Engineer: This site on a low molecular weight phosphatase family protein mixes hydrophobic side chains with aspartates, mostly on loops. How does a nanobody cover the greasy parts when the carboxylates beside them are costly to remove from water?

The target is: MKKKINVLFVCIANSCRSQMAEALFNELASNYAVDATAASAGTVPADDVNPSALKVLKELNIDHHSDPKILSDEMMSEADVIISMGCMASDFCPVTFIPKTQDWRINDPVSHPIEKFREVRDVIKEKVDILLQELSKSEK

The starting nanobody is: EVQLVESGGGLVQPGRSLTLSCAASGFAVSTLIMGWYRQAPGKQRELVAAIFGQSTYYADSVKGRFTISRDNAKNSIYLQMNSLRPEDTALYYCAAIYRKKSKRYWGQGTQVTVSS

Backbone model:
């Protein structure tokens, strides 16, 4: 029997990109025949999720209620898949040397108009769909 | 044990500069992720800048105007704030992140007010 698959999304602040990825993954997972869940964390977390990130998720009827969290060693060891939003080149992100890590290199929409948040949300959604398809196939 | 003490805040006119300092005790600043956060009245506290190893991070709203630095001999970090704007008005906090304990330590904050 395959265990539940734990996916971990990481960025620096855990206020926008990794939060959107967590929300989209957990919303879309039911569309796939896979027992998977996502969490997110930041290496230098903000206090709160970016309001524009919440707004663009709400446009897809996703009510995301999570807080930024400090990335811990326990989170990294428990994750089956680790996805960096783009921090792997920095000293902040300890995930650079973990073989199960992928780097999605998602543009940071913070300090841009809401349209940039929608573009980033849609890019993340597409990558999440592909990831879920891959995880669903390996379950069989 | 871990203590962070900020200083250097004040009232300044738009376009001027300030340097914030954060003196740390109970750990070496080179061993933890160090950062500056700020909270304007009625707003969420936001990450402004961070330093660890050879890497720095800046929020887009302050890139090119603010510089974070570390002085290991004085066990301190600094935030050089240039070209200050009224929207930079906030209570500025020093923070240290001890990832292995999932712990973030805060200073008391230092007020920066930018107005004519």
């Amino acid at each position: 029997m395959k265990k539940k698959i734990n996916v971990l999304f990481v960025c620096i602040a855990n206020s926008c990109r990794s939060q959107m990825a967590e929300a989209l993954f957990n919303e879309l997972a039911s569309n796939y025949a896979v027992d998977a869940t996502a969490a997110s964390a930041g290496t230098v977390p903000a206090d709160d999720v970016n309001p524009s990130a919440l707004k663009v998720l709400k446009e897809l009827n996703i009510d995301h209620h999570s807080d930024p969290k400090i990335l811990s060693d326990e989170m990294m060891s428990e994750a089956d898949v680790i996805i960096s939003m783009g921090c792997m080149a920095s000293d902040f992100c300890p995930v650079t040397f973990i073989p199960k890590t992928q780097d999605w290199r998602i543009n940071d929409p913070v300090s841009h108009p809401i349209e940039k948040f929608r573009e980033v949300r849609d890019v993340i959604k597409e990558k999440v769909d592909i990831l879920l398809q891959e995880l669903s196939k390996s379950e069989k | 044990e871990v203590q962070l003490v900020e200083s250097g805040g004040g009232l300044v006119q738009p376009g001027r500069s300030l340097t914030l300092s954060c003196a740390a005790s109970g750990f070496a600043v080179s061993t933890l992720i160090m950062g500056w956060y700020r909270q304007a009245p009625g707003k969420q506290r936001e990450l402004v800048a961070a330093i660890f190893g050879q890497s720095t991070y800046y929020a887009d709203s302050v890139k090119g105007r603010f510089t974070i630095s570390r002085d290991n001999a004085k066990n301190s970090i600094y935030l050089q704030m240039n070209s200050l704007r009224p929207e930079d008005t906030a209570l500025y906090y020093c923070a240290a992140i001890y990832r292995k304990k999932s712990k973030r330590y805060w200073g008391q904050g230092t007020q920066v007010t930018v107005s004519s």

Analyst: All structures and binding effects here are computed, not measured, so read them as predictions. Numbering is sequential along each chain and follows no antibody scheme. In the starting model, the binder's CDR2 covers target Asp91 and Phe92, its framework meets the target loop around Val44 to Asp48, and its CDR3 reaches both that loop and target Ile70 to Asp73.

Engineer: What does p.Phe52Lys do in the binder's CDR2?

Analyst: Predicted affinity increases, making this the running best. Like the phenylalanine, lysine lies against target Asp91 and Phe92, but it adds a hydrogen bond to the Asp91 backbone. A positive tip plausibly suits this acidic spot.

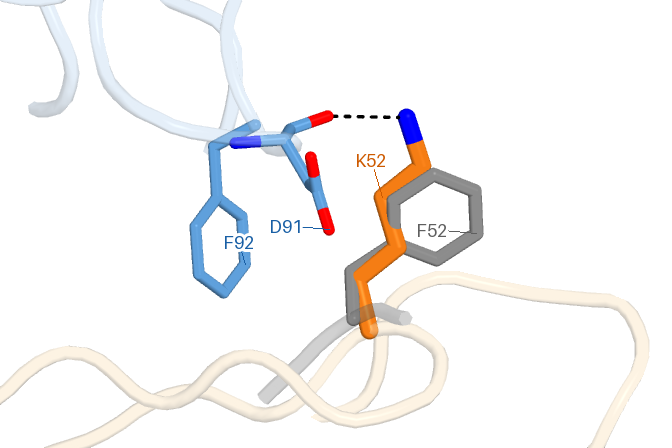
Here p.Phe52Lys is shown beside target Asp91 and Phe92, with the old side chain gray, the new one orange and target residues blue. Only one of the repeated predictions is pictured each time, with dashes for its possible hydrogen bonds; a bond that most other predictions lack is treated as absent in the text.

Engineer: And p.Gly53Glu + p.Arg99Leu + p.Ser102Gln?

Analyst: That mutant ranks lower. Binder Glu53 brings a negative charge near target Asp91. In CDR3, Leu99 meets target Thr43 but loses arginine's salt bridge to Asp73, while binder Gln102 contacts target Ser72. Either charge change could be responsible.

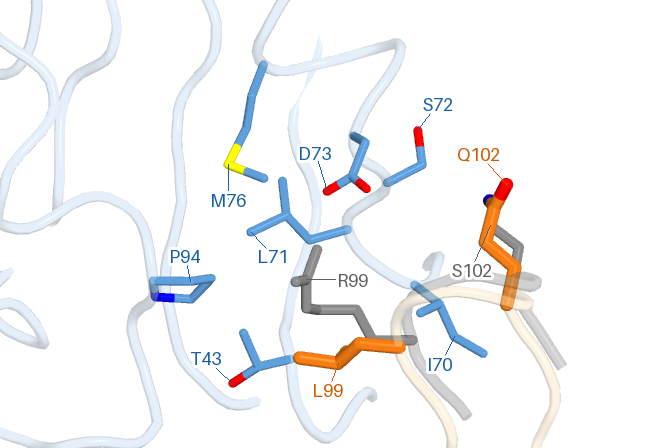
The substitutions p.Arg99Leu + p.Ser102Gln appear near target Thr43, Ser72 and Asp73.

Engineer: How about p.Ala28Thr + p.Ile97Val + p.Arg99Leu?

Analyst: It is computed to be unfavorable. Binder position 28 has no steady target contact, and Val97 keeps isoleucine's contact with target Val44. The lost bridge to target Asp73 is again a suspect, though it is not isolated.

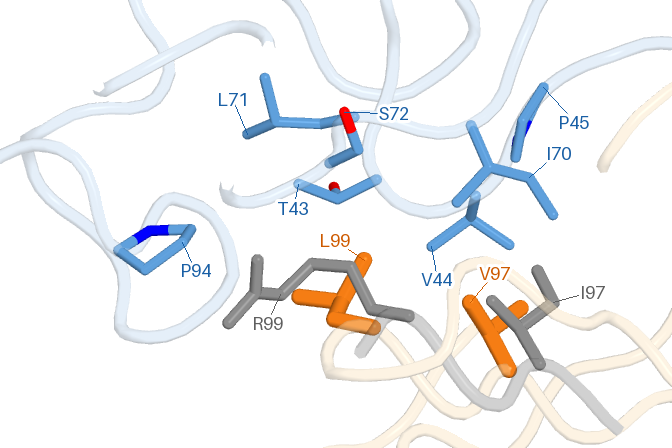
Target Thr43, Val44 and Pro94 are drawn with p.Ile97Val + p.Arg99Leu.

Engineer: What follows from p.Ile51Val?

Analyst: Predicted affinity is essentially unchanged. Either CDR2 side chain only grazes target Phe92, and the running best keeps isoleucine.

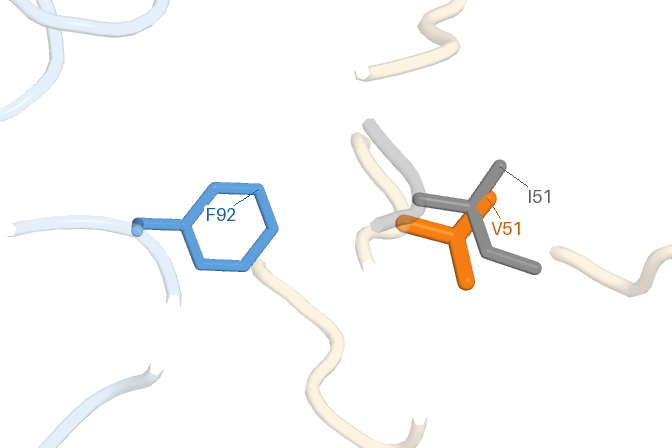
This view shows p.Ile51Val with target Phe92.

Engineer: And p.Ala50Ile + p.Lys103Trp?

Analyst: Predicted affinity decreases sharply, and the binder cannot be placed reliably. Its Ala50 sits against target Val44 and Phe92, whereas its Lys103 only brushes target Ile70. Crowding at position 50 is plausible but unproven.

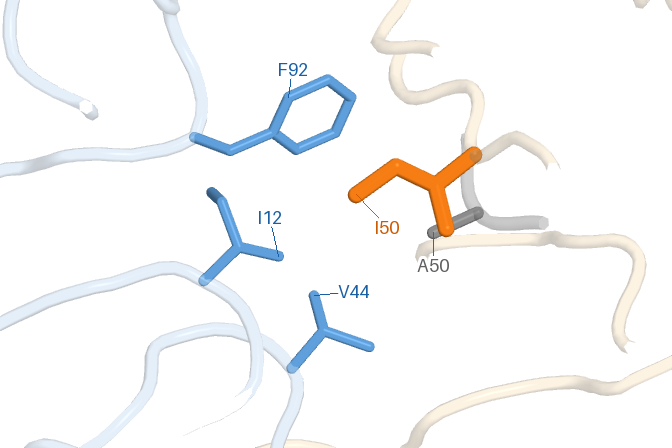
Target Ile12, Val44 and Phe92 accompany p.Ala50Ile.

Engineer: What about p.Lys52Ile + p.Arg99Thr + p.Ser102Gln?

Analyst: This ranks lower, and the binder docks differently. Its residue 52 leaves target Asp91 and Phe92 for Asp73, Met76 and Ile98. Its Gln102 lands on target Val44 and Phe92, and its Thr99 merely skims target Pro94. Removing both positive side chains may unmoor the original arrangement.

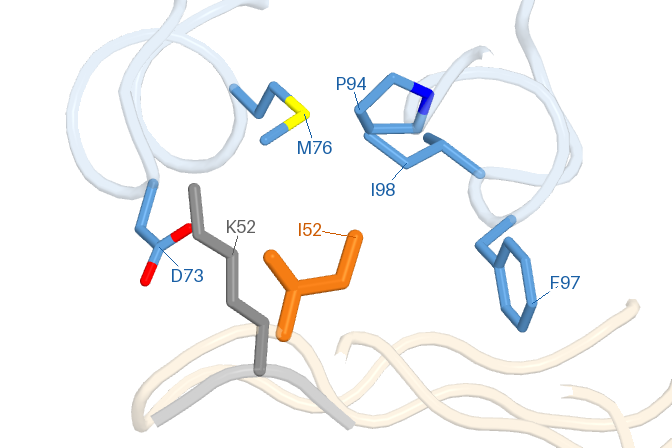
With the old binder overlaid on the new pose, p.Lys52Ile appears by target Asp73, Met76 and Ile98.

Engineer: And p.Arg99Tyr alone?

Analyst: It is predicted to destabilize the complex greatly, leaving no dependable binding geometry. Arginine contacts target Ile70 and Leu71 and pairs with Asp73. Tyrosine offers bulk without charge, which suggests that the pairing matters, although shape may too.

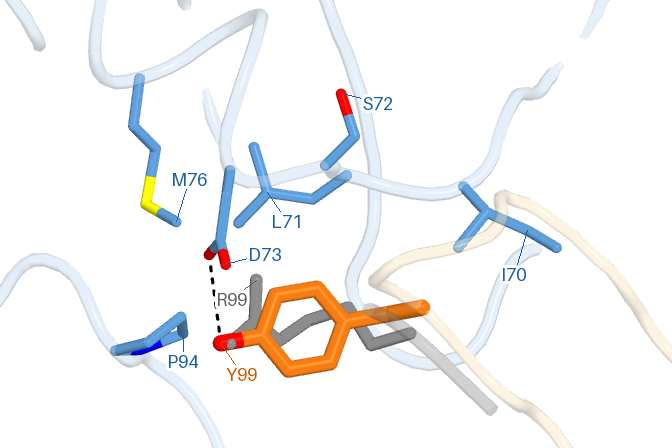
The close-up shows p.Arg99Tyr with target Ile70, Leu71 and Asp73.

Engineer: What does p.Ala28Thr do by itself?

Analyst: It ranks about the same and is not kept. Neither residue at this CDR1 position steadily touches the target.

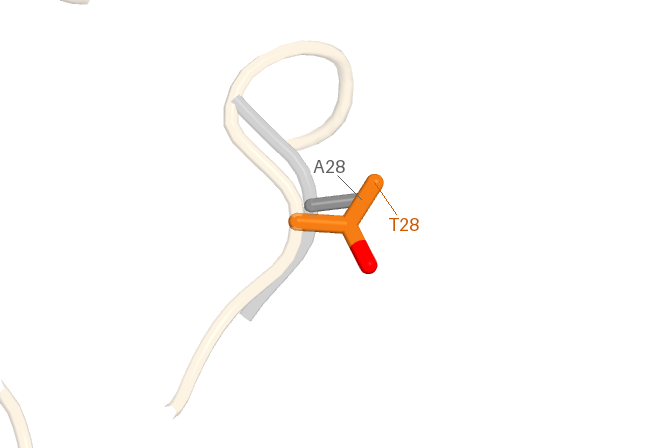
No target residue is close enough to draw beside p.Ala28Thr.

Engineer: How does p.Tyr98Asp + p.Ser102Gln fare?

Analyst: The pair is computed to be favorable and becomes the running best. Where serine hardly reaches target Ile70, binder Gln102 rests on it and hydrogen bonds to its backbone. Binder position 98 has no steady contact either way, so glutamine is the more visible explanation, but their effects are not separated.

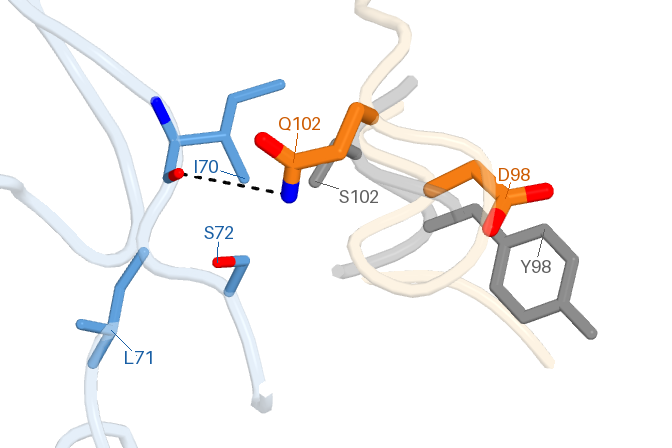
Target Ile70, Leu71 and Ser72 are shown with p.Tyr98Asp + p.Ser102Gln.

Engineer: And p.Tyr57Trp + p.Gln102Val + p.Lys103Phe?

Analyst: Predicted affinity increases, and all three enter the running best. Binder Trp57 offers a larger ring to the same target residues, Ile12 and Phe92. Binder Val102 gives up the hydrogen bond but stays against target Ile70, which binder Phe103 only grazes. Binder Asp60 also no longer sits near the like charge of target Asp108. Better hydrophobic coverage may help, but no single substitution earns the credit.

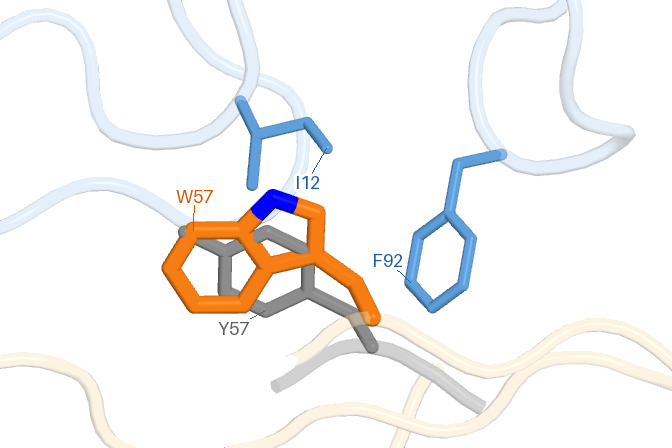
Here p.Tyr57Trp appears with target Ile12 and Phe92.

Engineer: What happens with p.Lys52Phe + p.Gly53Arg + p.Val102Gln?

Analyst: It ranks far lower. Binder Arg53 touches target Asp91, and glutamine regains its hydrogen bond to target Ile70. However, lysine's bond to the Asp91 backbone disappears, as does a salt bridge between binder Lys100 and target Asp73. Those losses may outweigh the gains.

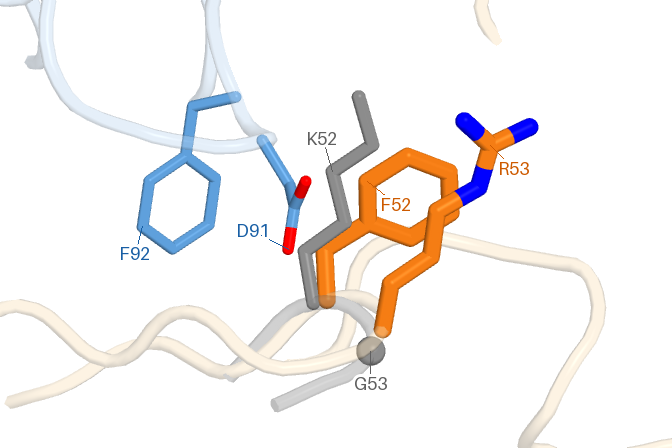
Target Asp91 and Phe92 are drawn beside p.Lys52Phe + p.Gly53Arg.

Engineer: And p.Lys52Phe + p.Phe103Lys?

Analyst: Predicted affinity decreases. Binder position 103 stays marginal, while the hydrogen bond from binder Lys52 and the salt bridge from binder Lys100 are again missing.

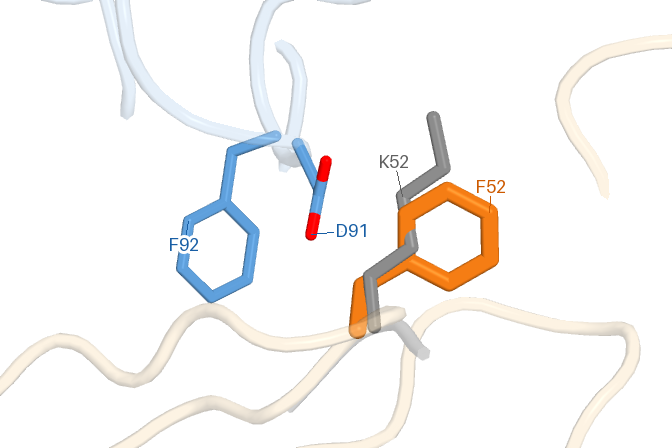
The p.Lys52Phe part of this mutant appears with target Asp91 and Phe92.

Engineer: What about p.Lys52Phe on its own?

Analyst: It is computed to be unfavorable, which isolates the preference for lysine. The ring still lies against target Asp91 and Phe92 but cannot donate a hydrogen bond. Binder Arg99 and Lys100 both lose their bridges to target Asp73, so the effect may spread across the interface.

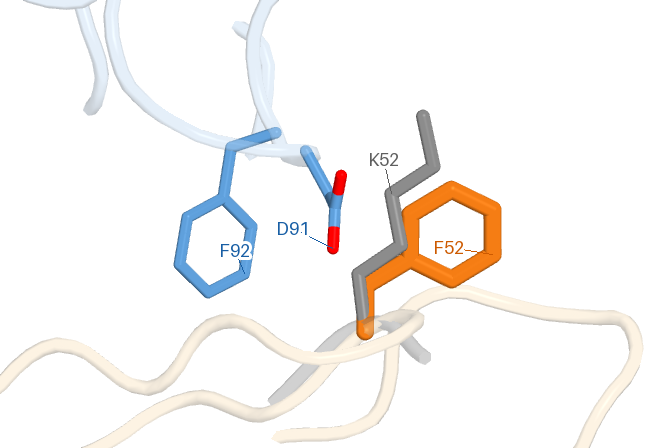
The lone substitution p.Lys52Phe is shown with target Asp91 and Phe92.

Engineer: And p.Gly53Arg + p.Val102Gln?

Analyst: This mutant ranks lower. Binder Arg53 finds no steady partner, and Gln102 touches target Ile70 as valine does, without a hydrogen bond. Binder Arg99 trades target Pro94 for Ile70. These contacts do not clearly explain the decline.

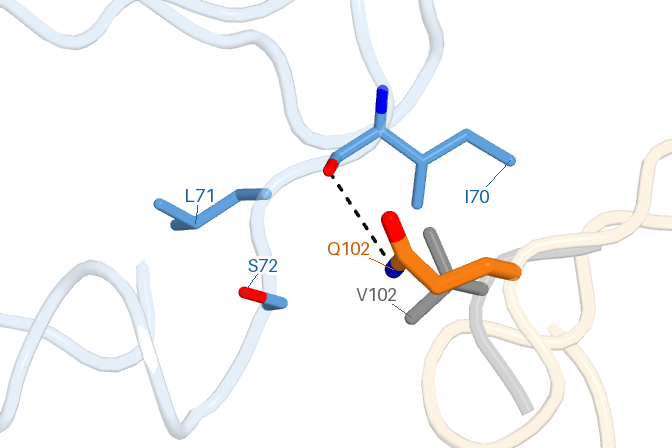
Target Ile70, Leu71 and Ser72 accompany p.Val102Gln.

Engineer: How about p.Lys52Phe + p.Trp57Tyr + p.Val102Gln?

Analyst: Together they are predicted to destabilize the complex. Tyrosine keeps the contacts with target Ile12 and Phe92, and glutamine bonds to the target's Ile70 backbone, but lysine's bond to target Asp91 is gone. The change at binder position 52 could suffice, so this says little about tryptophan.

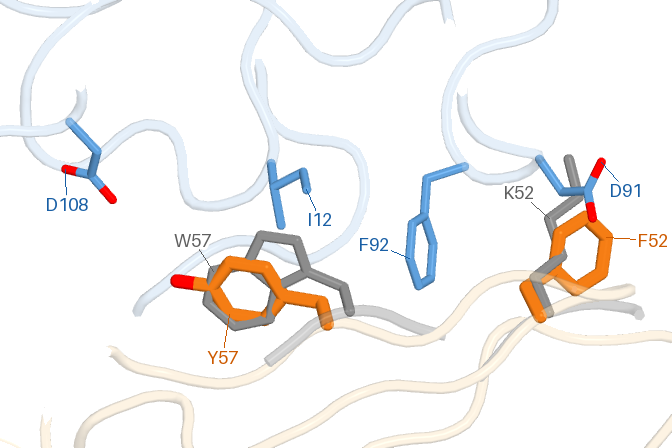
Here p.Lys52Phe + p.Trp57Tyr appear with target Ile12, Asp91 and Phe92.

Engineer: What does p.Arg104Phe do?

Analyst: Predicted affinity decreases steeply, and no trustworthy placement emerges. This CDR3 arginine rests on target Pro45, hydrogen bonds to its backbone and forms a salt bridge with target Asp47. A phenyl ring can supply neither polar interaction.

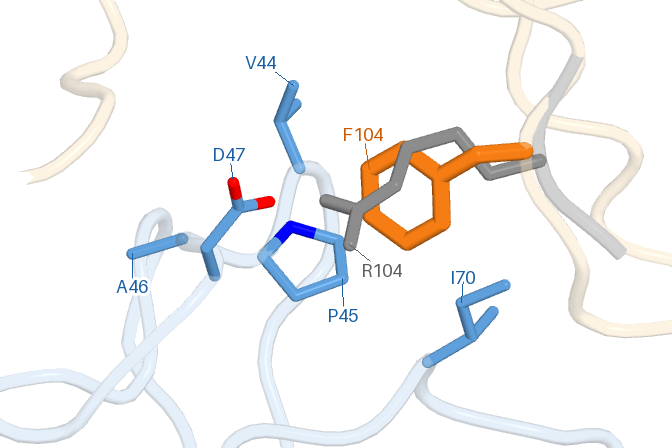
Overlaid on the earlier design's pose, p.Arg104Phe is shown with target Pro45 and Asp47.

Engineer: And p.Phe103Lys alone?

Analyst: It is computed to be roughly neutral, and phenylalanine stays. Both side chains scarcely reach target Ile70, so this position probably contributes little to the earlier combined gain.

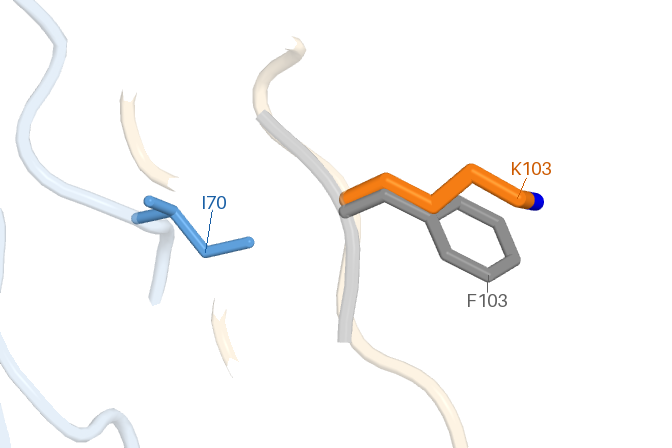
This view shows p.Phe103Lys with target Ile70.

Engineer: What about p.Lys100Trp?

Analyst: It ranks far lower, with the binding geometry left uncertain. Tryptophan cannot replace lysine's salt bridge to target Asp73, and its bulk may also fit poorly.

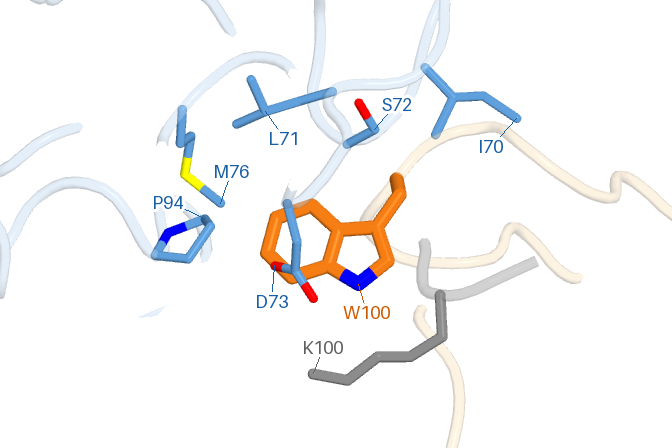
Overlaid on the earlier design's pose, p.Lys100Trp appears with target Ser72, Asp73 and Met76.

Engineer: Which design ranks highest overall?

Analyst: The one carrying p.Phe52Lys + p.Tyr57Trp + p.Tyr98Asp + p.Ser102Val + p.Lys103Phe. It ranks far higher than the start, with moderate confidence in its modelled interface.

Its sequence is: EVQLVESGGGLVQPGRSLTLSCAASGFAVSTLIMGWYRQAPGKQRELVAAIKGQSTWYADSVKGRFTISRDNAKNSIYLQMNSLRPEDTALYYCAAIDRKKVFRYWGQGTQVTVSS

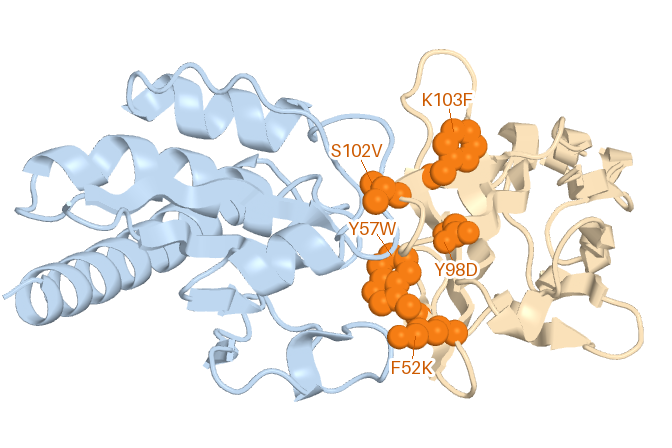
The whole final complex shows the target in pale blue, the binder in pale orange and side chains that differ from the start as orange spheres.

Engineer: So what does this target want from a binder?

Analyst: The predictions favor positive side chains at the target's aspartates: binder Lys52 at Asp91, binder Arg99 and Lys100 at Asp73, and binder Arg104 at Asp47. An aromatic replacement at any one of these lowers predicted affinity, sharply so in CDR3. Framework Tyr37 and Arg45 also hold target Pro45 and Asp47, though no mutant tests them.

Alongside those charges, the best model has hydrophobic contacts: binder Trp57 on target Ile12 and Phe92, a small Ala50 on target Val44 and Phe92, and binder Ile97 and Val102 on target Ile70. The evidence for these comes only from combined substitutions, as does the case against enlarging binder Ala50 or putting either charge at Gly53. Binder positions 28, 51 and 103 tolerate the single changes tried. Above all, the predictions favor keeping the charged anchors rather than trading them for hydrophobic bulk.